User: The target is the medium/long-chain acyl-CoA thioesterase YigI from Bacteroidota: MLDPQISERINASFGRQKLMQFYGATIEHIGKGTITISVPPTDFLLRTSGIFHGGVIAAMADTAGGYAATTLSPEDISFLTIEFKINFLRQAKGEKLIAKATVLKGGATITVVQTDLFTLNNHQETQVATSLITLIKASR

The starting binder is a nanobody: QLQLVESGGGLVQAGGSMRLSCAASRNIDDYGLGWHRQAPGKQRELVAKIVYDLTLYADSVKGRFTISRDNTKNTVYLQMNSLKVEDTAVYYCAAREGGKPEYYWGQGTQVTVSS

Computed backbone of the complex, before any changes:
Amino acid sequence: MLDPQISERINASFGRQKLMQFYGATIEHIGKGTITISVPPTDFLLRTSGIFHGGVIAAMADTAGGYAATTLSPEDISFLTIEFKINFLRQAKGEKLIAKATVLKGGATITVVQTDLFTLNNHQETQVATSLITLIKASR
Amino acid sequence: QLQLVESGGGLVQAGGSMRLSCAASRNIDDYGLGWHRQAPGKQRELVAKIVYDLTLYADSVKGRFTISRDNTKNTVYLQMNSLKVEDTAVYYCAAREGGKPEYYWGQGTQVTVSS
């Protein structure tokens, strides 16, 4: 069970992050080693075809990955992405873009997170991307 | 429990200008703010959005409308120039705290553009 102080810290940090606030992003779930965030299909986030821009998908994956790593830290420590790979699997069209991040390994220096991304249509999730994110702890 | 109150609407001739104001009941520094409008028989649509110093406009109003905010007065503005009959709608102020799903809405102010 995640310490409430960690959850409060993450909610405050996410709420003040300008990029995610401009996207209109929402935290759906926070757990130990996990976070789920989402954005609505606001026109700014879409290509003319109505699919989410790949850069938006990547930004969601990276942001979710950093916060998932943060759930494992009892102290207020920043995580920095040092390597990031994403594979786009399907066109991202839907009522919502959802990023689900799960820590795979939380080491003393290196944290590895998998973030999978989905679009929602008629209560069904379709996976549109998968990513692997390597992060290091940074001093404040 | 943020409350928003719009003012400044009314009747204006096409080609004219009008400024809408929205007073917030508390500090808005960490809120995304916007103006939406709803014409008769149509869905409510985003007109302009301001998050910190970043702005976004609907294509139909770019170059004519300007959103701004004064955090010391907890107020957001919409300056509307070169008004067209198509701009006739009820205009709503909206606010959203970062990371949260809830929107706060004002009661709306009518803008009517006559030819």
């Amino acid at each position: 069970m995640l310490d409430p102080q960690i959850s409060e810290r993450i909610n405050a940090s996410f709420g003040r992050q300008k990029l995610m606030q401009f996207y209109g992003a929402t935290i759906e779930h926070i757990g130990k080693g996990t976070i789920t965030i989402s954005v609505p299909p606001t026109d700014f986030l879409l290509r003319t075809s109505g699919i989410f821009h790949g850069g938006v998908i990547a930004a969601m994956a990276d942001t979710a990955g950093g916060y998932a790593a943060t759930t494992l830290s009892p102290e207020d420590i920043s995580f920095l992405t040092i390597e990031f790979k994403i594979n786009f699997l399907r066109q991202a069209k839907g009522e919502k873009l959802i990023a689900k991040a799960t820590v795979l390994k939380g080491g003393a220096t290196i944290t590895v997170v998998q973030t999978d991304l989905f679009t929602l249509n008629n209560h069904q999730e379709t996976q549109v991307a998968t990513s692997l994110i390597t992060l290091i702890k940074a001093s404040r | 429990q943020l409350q928003l109150v719009e003012s400044g609407g009314g009747l204006v001739q096409a080609g004219g200008s009008m400024r809408l104001s929205c007073a917030a009941s508390r500090n808005i520094d960490d809120y995304g703010l916007g103006w939406h409008r709803q014409a008769p028989g149509k869905q409510r649509e985003l007109v302009a959005k301001i998050v910190y110093d970043l702005t976004l406009y609907a294509d139909s109003v770019k170059g004519r409308f300007t959103i701004s905010r004064d955090n010391t007065k907890n107020t957001v503005y919409l300056q509307m120039n070169s008004l067209k009959v198509e701009d006739t709608a009820v205009y709503y102020c909206a606010a959203r705290e970062g990371g949260k799903p809830e929107y706060y809405w004002g009661q709306g102010t009518q803008v009517t553009v006559s030819s």

What does the site look like?

Advisor: It includes the target's positively charged R16 and K18, polar Q21 and aromatic F22 and F44, all in helices, plus a loop at G24 and A25 leading into a strand at T26 and I27. Numbering is sequential along each chain, with no antibody scheme. All structures and binding changes here come from computation, not experiment.

User: The starting nanobody has no reliable modelled placement, so its D30 in CDR1 and R96 in CDR3 have no assignable partners. Up, down or flat: how does D30N/R96S affect binding?

Advisor: Down, by prediction. The variant removes two charges and still has no clear placement, so contacts cannot explain the decline. The start remains the parent sequence, the best design so far.

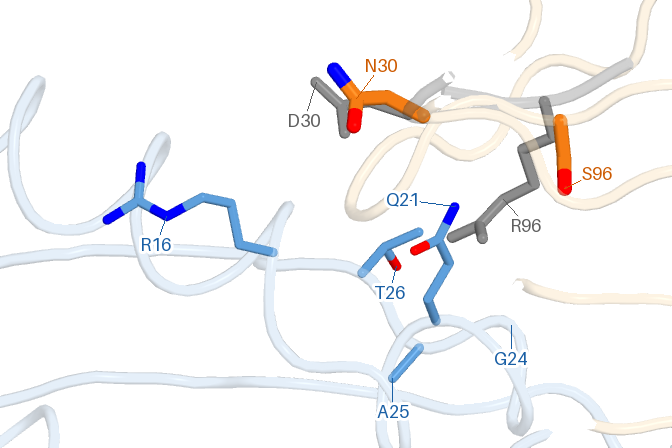
Binder edits D30N/R96S with target R16, Q21, G24, A25 and T26, showing old side chains in gray, new ones in orange and target residues in blue. The close-ups each come from a single predicted structure, whose polar contacts are dashed; a bond that most other predictions lack is treated as absent in the text.

User: Binder K49, in CDR2, likewise has no defined partner. Does K49S/R96Y bring stronger binding than the parent sequence?

Advisor: No, predicted binding weakens. Two positive charges go, but no dependable pose emerges to show why that matters. Neither edit is kept.

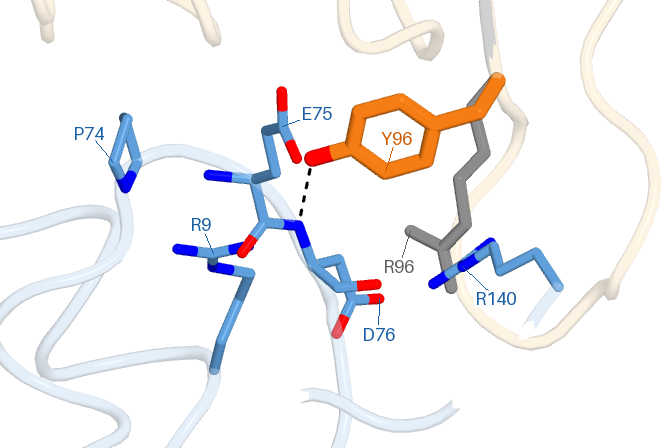
R96Y with target R9, P74, E75, D76 and R140, the old binder laid onto the new pose.

User: The contacts of binder Y52, in CDR2, are also unresolved. Would you expect Y52Q to loosen the hold?

Advisor: No, it is predicted to tighten it. The nanobody now adopts a defined pose, with Q52 hydrogen-bonding to the backbone of target R16 and resting against K18. Glutamine's flexible amide may help anchor CDR2 on this helix. Y52Q enters the parent sequence.

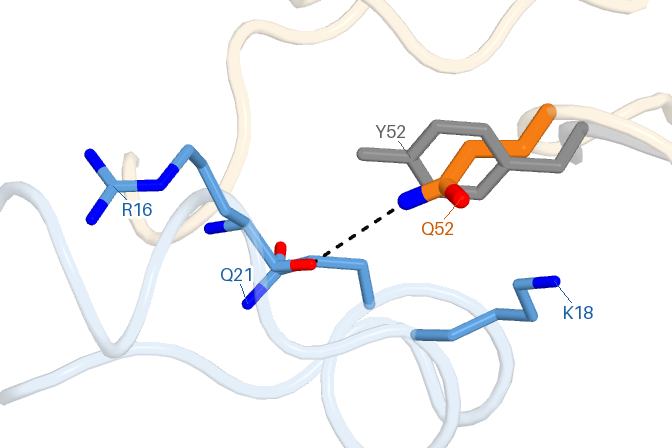
Y52Q with target R16, K18 and Q21.

User: In this pose, binder D30 makes no lasting contact. What is your best estimate: does D30Q strengthen, weaken or preserve binding?

Advisor: Preserves it, by this computed estimate. Q30 lies against target R16, but that contact apparently adds little. The parent sequence keeps D30.

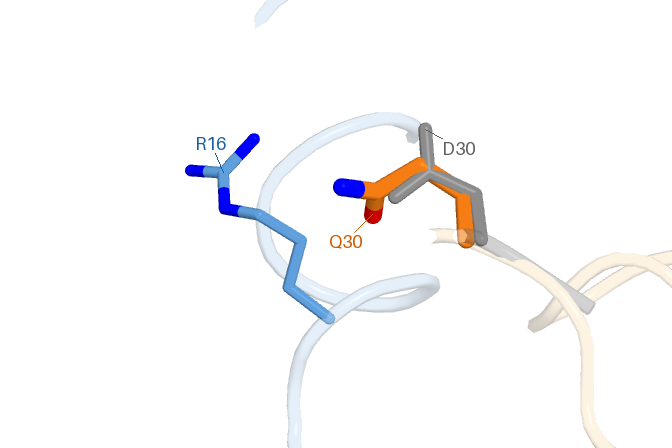
D30Q with target R16.

User: Binder L56 in CDR2 sits against target F22 and F44, while G98 in CDR3 grazes target G15 and Q21. Is binding lost with L56R/G98M?

Advisor: Yes, predicted binding declines sharply, and the pose becomes uncertain. Arginine may suit the aromatic patch poorly, or methionine may crowd the space around the former glycine. Their effects cannot be separated, and both are dropped.

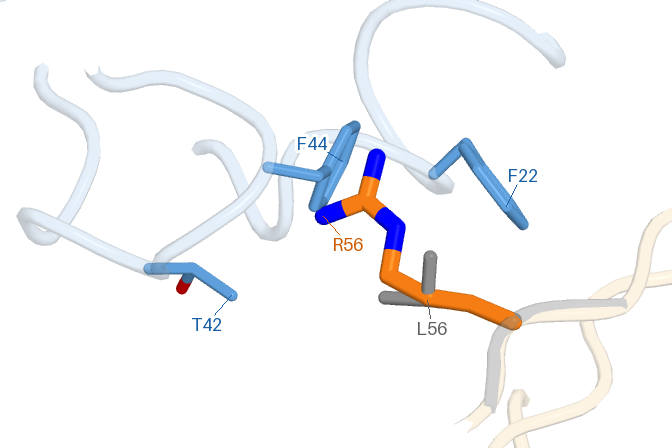
L56R with target F22, T42 and F44, the variant laid onto the earlier design's pose.

User: L56V/K100L changes that same leucine and CDR3's K100, which just brushes target T26. Better binder, worse binder or equivalent?

Advisor: A much worse binder in the prediction, with no settled placement. Shorter valine might fit the two phenylalanines less well, though replacing the lysine could also be responsible. The parent sequence stands.

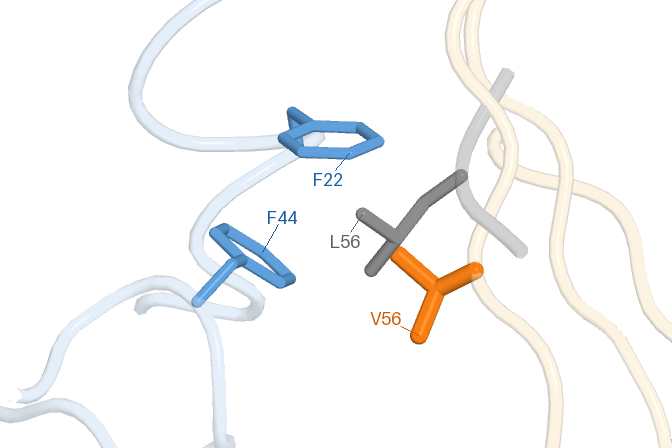
L56V with target F22 and F44.

User: Binder Q52 contacts target R16 and K18, and L56 contacts target F22 and F44. Up, down or flat for Q52F/L56D?

Advisor: Flat, as predicted binding goes. F52 lacks the backbone hydrogen bond but lies against target R16, K18 and Q21. D56 keeps target F22 and loses F44, while binder L54 loses target K18. Broader packing at 52 may offset these losses, so leucine at 56 is not indispensable in every setting. Neither edit is adopted.

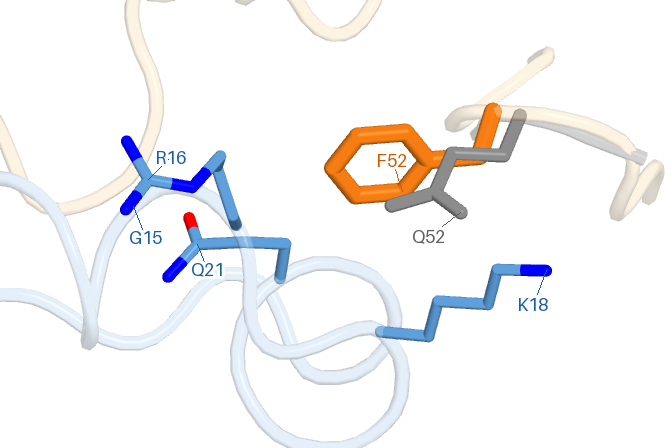
Q52F with target G15, R16, K18 and Q21.

User: Binder L54 in CDR2 leans on target K18 and F22. Binder R96 hydrogen-bonds to target Q21, T26 and the backbone of G24 and A25, and rests on G24. Does L54D/R96K bring stronger binding?

Advisor: Yes, stronger binding is predicted. D54 forms a salt bridge with target K18, which binder D53 gives up, and stays against F22. K96 retains the packing with target G24 and the bond to A25's backbone. Binder K49 gains a hydrogen bond to target Q21's backbone, and binder G99 pairs its backbone with target A25's.

An acid plausibly suits the target lysine, and the slimmer side chain at 96 may let CDR3 settle, but neither effect is isolated. Both edits carry forward.

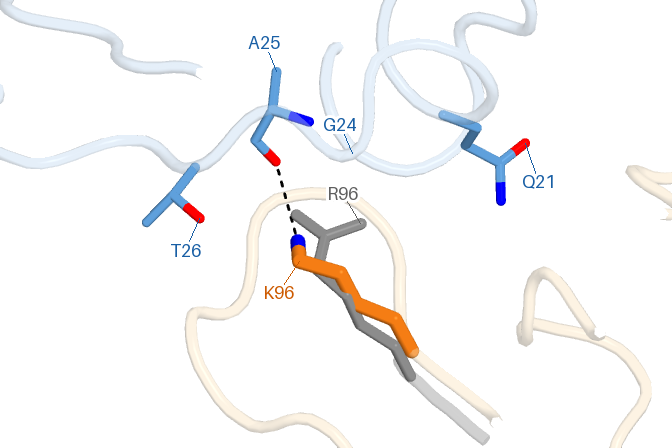
R96K with target Q21, G24, A25 and T26.

User: Binder G99 in CDR3 now makes backbone-to-backbone hydrogen bonds with target A25 and I27. Would you expect G99Y to loosen the hold?

Advisor: Yes, the modelled hold loosens greatly, and no trustworthy pose remains. This lone edit suggests that the backbone pairing needs glycine's small size or its freedom to adopt unusual angles. G99 stays.

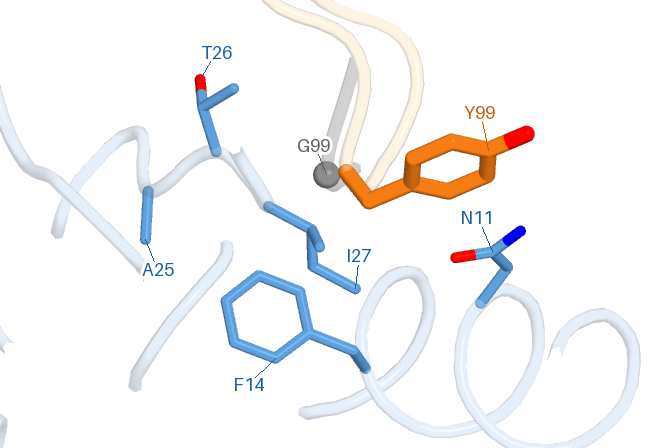
G99Y with target N11, F14, A25, T26 and I27.

User: L56Y/G99Y replaces that glycine together with the leucine against target F22 and F44. Would you estimate that it strengthens, weakens or preserves binding?

Advisor: Weakens, by this prediction, again without a clear pose. The drop is smaller than for G99Y alone, so tyrosine at 56 might compensate partly, though no contacts confirm how. Both edits are discarded.

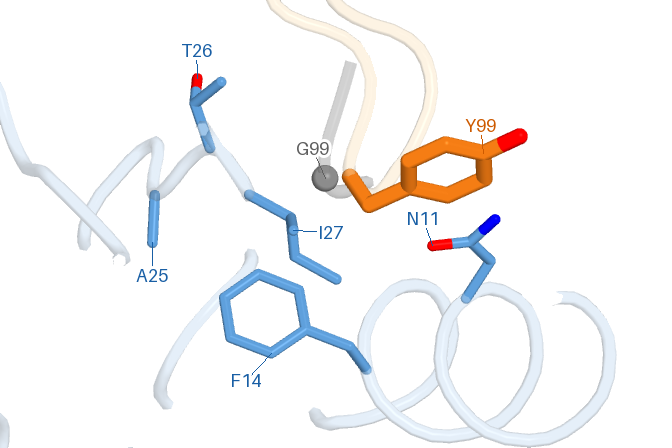
G99Y in the double variant, with target N11, F14, A25, T26 and I27.

User: In CDR3, binder K96 touches target G24 and bonds to A25's backbone, while P101 rests on target T26. Is binding lost with K96L/P101E?

Advisor: Yes, computed binding falls steeply, and the placement is unresolved. Leucine's side chain cannot donate a hydrogen bond, and glutamate replaces proline's rigidity with a flexible acid. Either could unsettle the loop, and neither is kept.

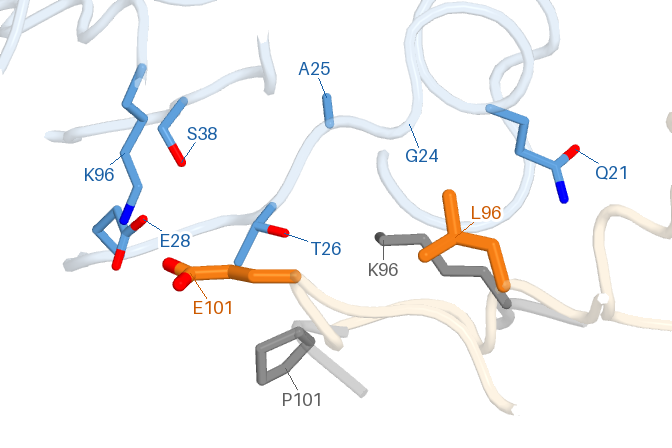
Binder edits K96L/P101E with target Q21, G24, A25, T26, E28, S38 and the target's own K96, the variant laid onto the earlier design's pose.

User: Binder D30 and G32 in CDR1 only skim target Q21. Evaluate D30Q/G32A: better binder, worse binder or equivalent?

Advisor: A better binder, as modelled. Both new residues still only skim Q21, and binder Q52 loses a hydrogen bond to it, so contacts do not explain the gain. Alanine might steady CDR1, since D30Q alone is neutral, but that comparison uses an earlier parent sequence. Both edits are kept.

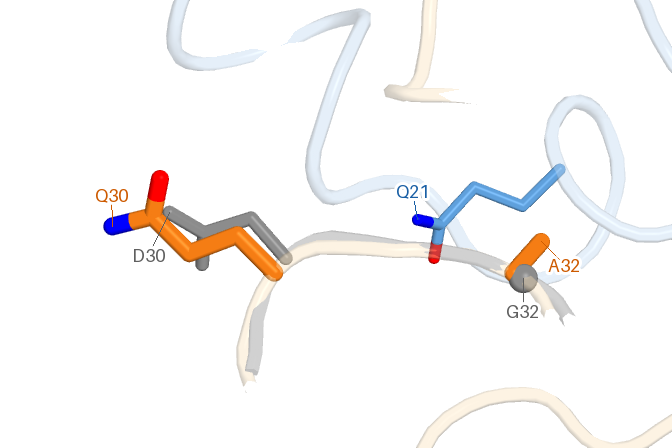
D30Q/G32A with target Q21.

User: Binder T55 in CDR2 scarcely reaches target F22, and P101 sits on target T26. Up, down or flat for T55L/P101Y?

Advisor: Down, by a large predicted margin. L55 remains marginal to F22, while Y101 lies against target T26 and E28 and hydrogen-bonds to E28. The added contacts do not account for a loss; perhaps the loop needs proline's shape, or leucine is left exposed. The parent sequence is unchanged.

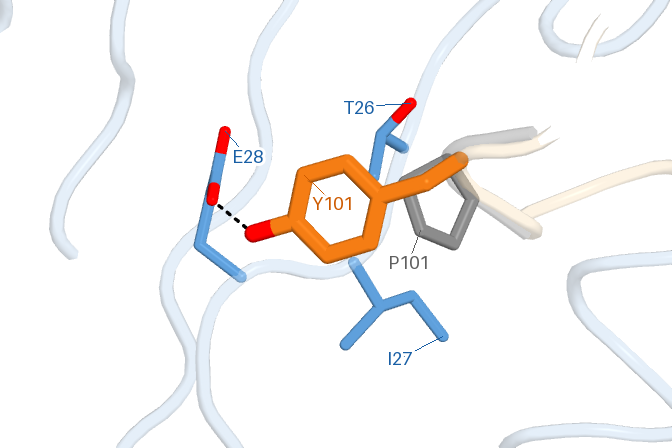
P101Y with target T26, I27 and E28.

User: Binder Q52 rests against target K18, while D54 forms a salt bridge with that lysine and touches target F22. Does Q52Y/D54L bring stronger binding?

Advisor: No, predicted binding weakens greatly. Y52 contacts target K18 and Q21, and L54 keeps F22, but the salt bridge disappears and binder V51 loses its packing against K18. Polar partners around this lysine seem valuable, although the two edits are not separated here. Q52 and D54 stay.

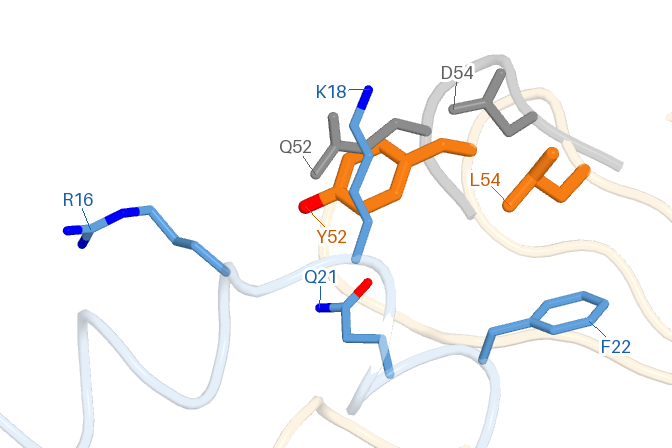
Q52Y/D54L with target R16, K18, Q21 and F22.

User: Binder T55 only brushes target F22, and Y103 in CDR3 has no persistent partner. Would you expect T55S/Y103V to loosen the hold?

Advisor: No, the computed hold tightens. S55 still just brushes F22, and V103 makes no consistent contact. Elsewhere, binder Q52 regains its hydrogen bond to target Q21, and D54 adds packing against target K18. The smaller side chains may help indirectly by letting the loops adjust. Both edits are retained.

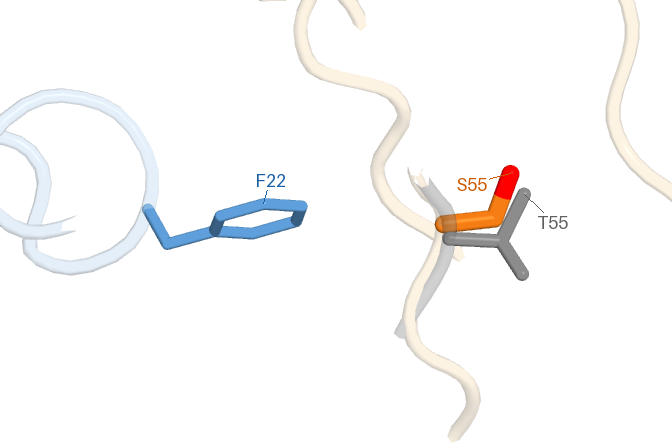
T55S with target F22.

User: Which design comes out best overall?

Advisor: The one carrying D30Q/G32A/Y52Q/L54D/T55S/R96K/Y103V. It is predicted to bind far better than the start, with moderate confidence in the modelled interface. Its sequence is: QLQLVESGGGLVQAGGSMRLSCAASRNIDQYALGWHRQAPGKQRELVAKIVQDDSLYADSVKGRFTISRDNTKNTVYLQMNSLKVEDTAVYYCAAKEGGKPEVYWGQGTQVTVSS

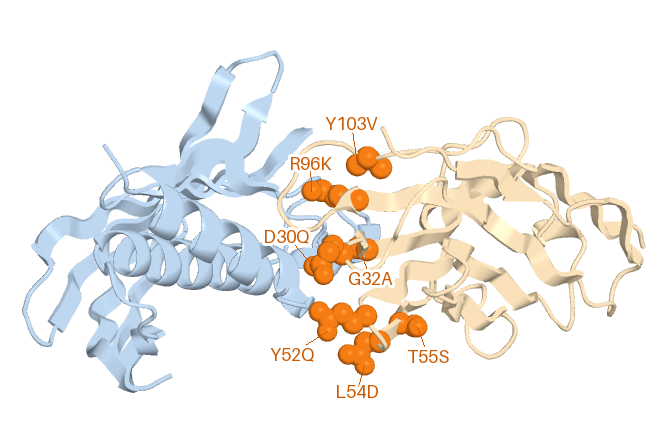
The final complex, with the target pale blue, the binder pale orange and side chains that differ from the start as orange spheres.

User: What does this target want from a binder?

Advisor: In CDR2, the predictions favor polar and acidic partners around target K18: binder D53 and D54 form salt bridges with it, while Q52 lies alongside and hydrogen-bonds to target Q21 and R16's backbone. Hydrophobic binder V51 fits against target K18, Q21 and F22, and L56 covers target F22 and F44. Binder K49 donates hydrogen bonds to the backbone of target Q21 and F22.

In CDR3, they favor lysine at 96 to bond with target T26 and A25's backbone, glycine at 99 for backbone pairing with target A25 and I27, and proline at 101 against target T26. At the binder's margins, Q30 with A32 and S55 with V103 are favored as pairs, probably for indirect reasons.

The clearest things to avoid are tyrosine at binder positions 99 and 52. Losing the acid at 54 or replacing P101 also looks unfavorable, as does replacing L56 except in Q52F/L56D, but that evidence comes only from paired edits.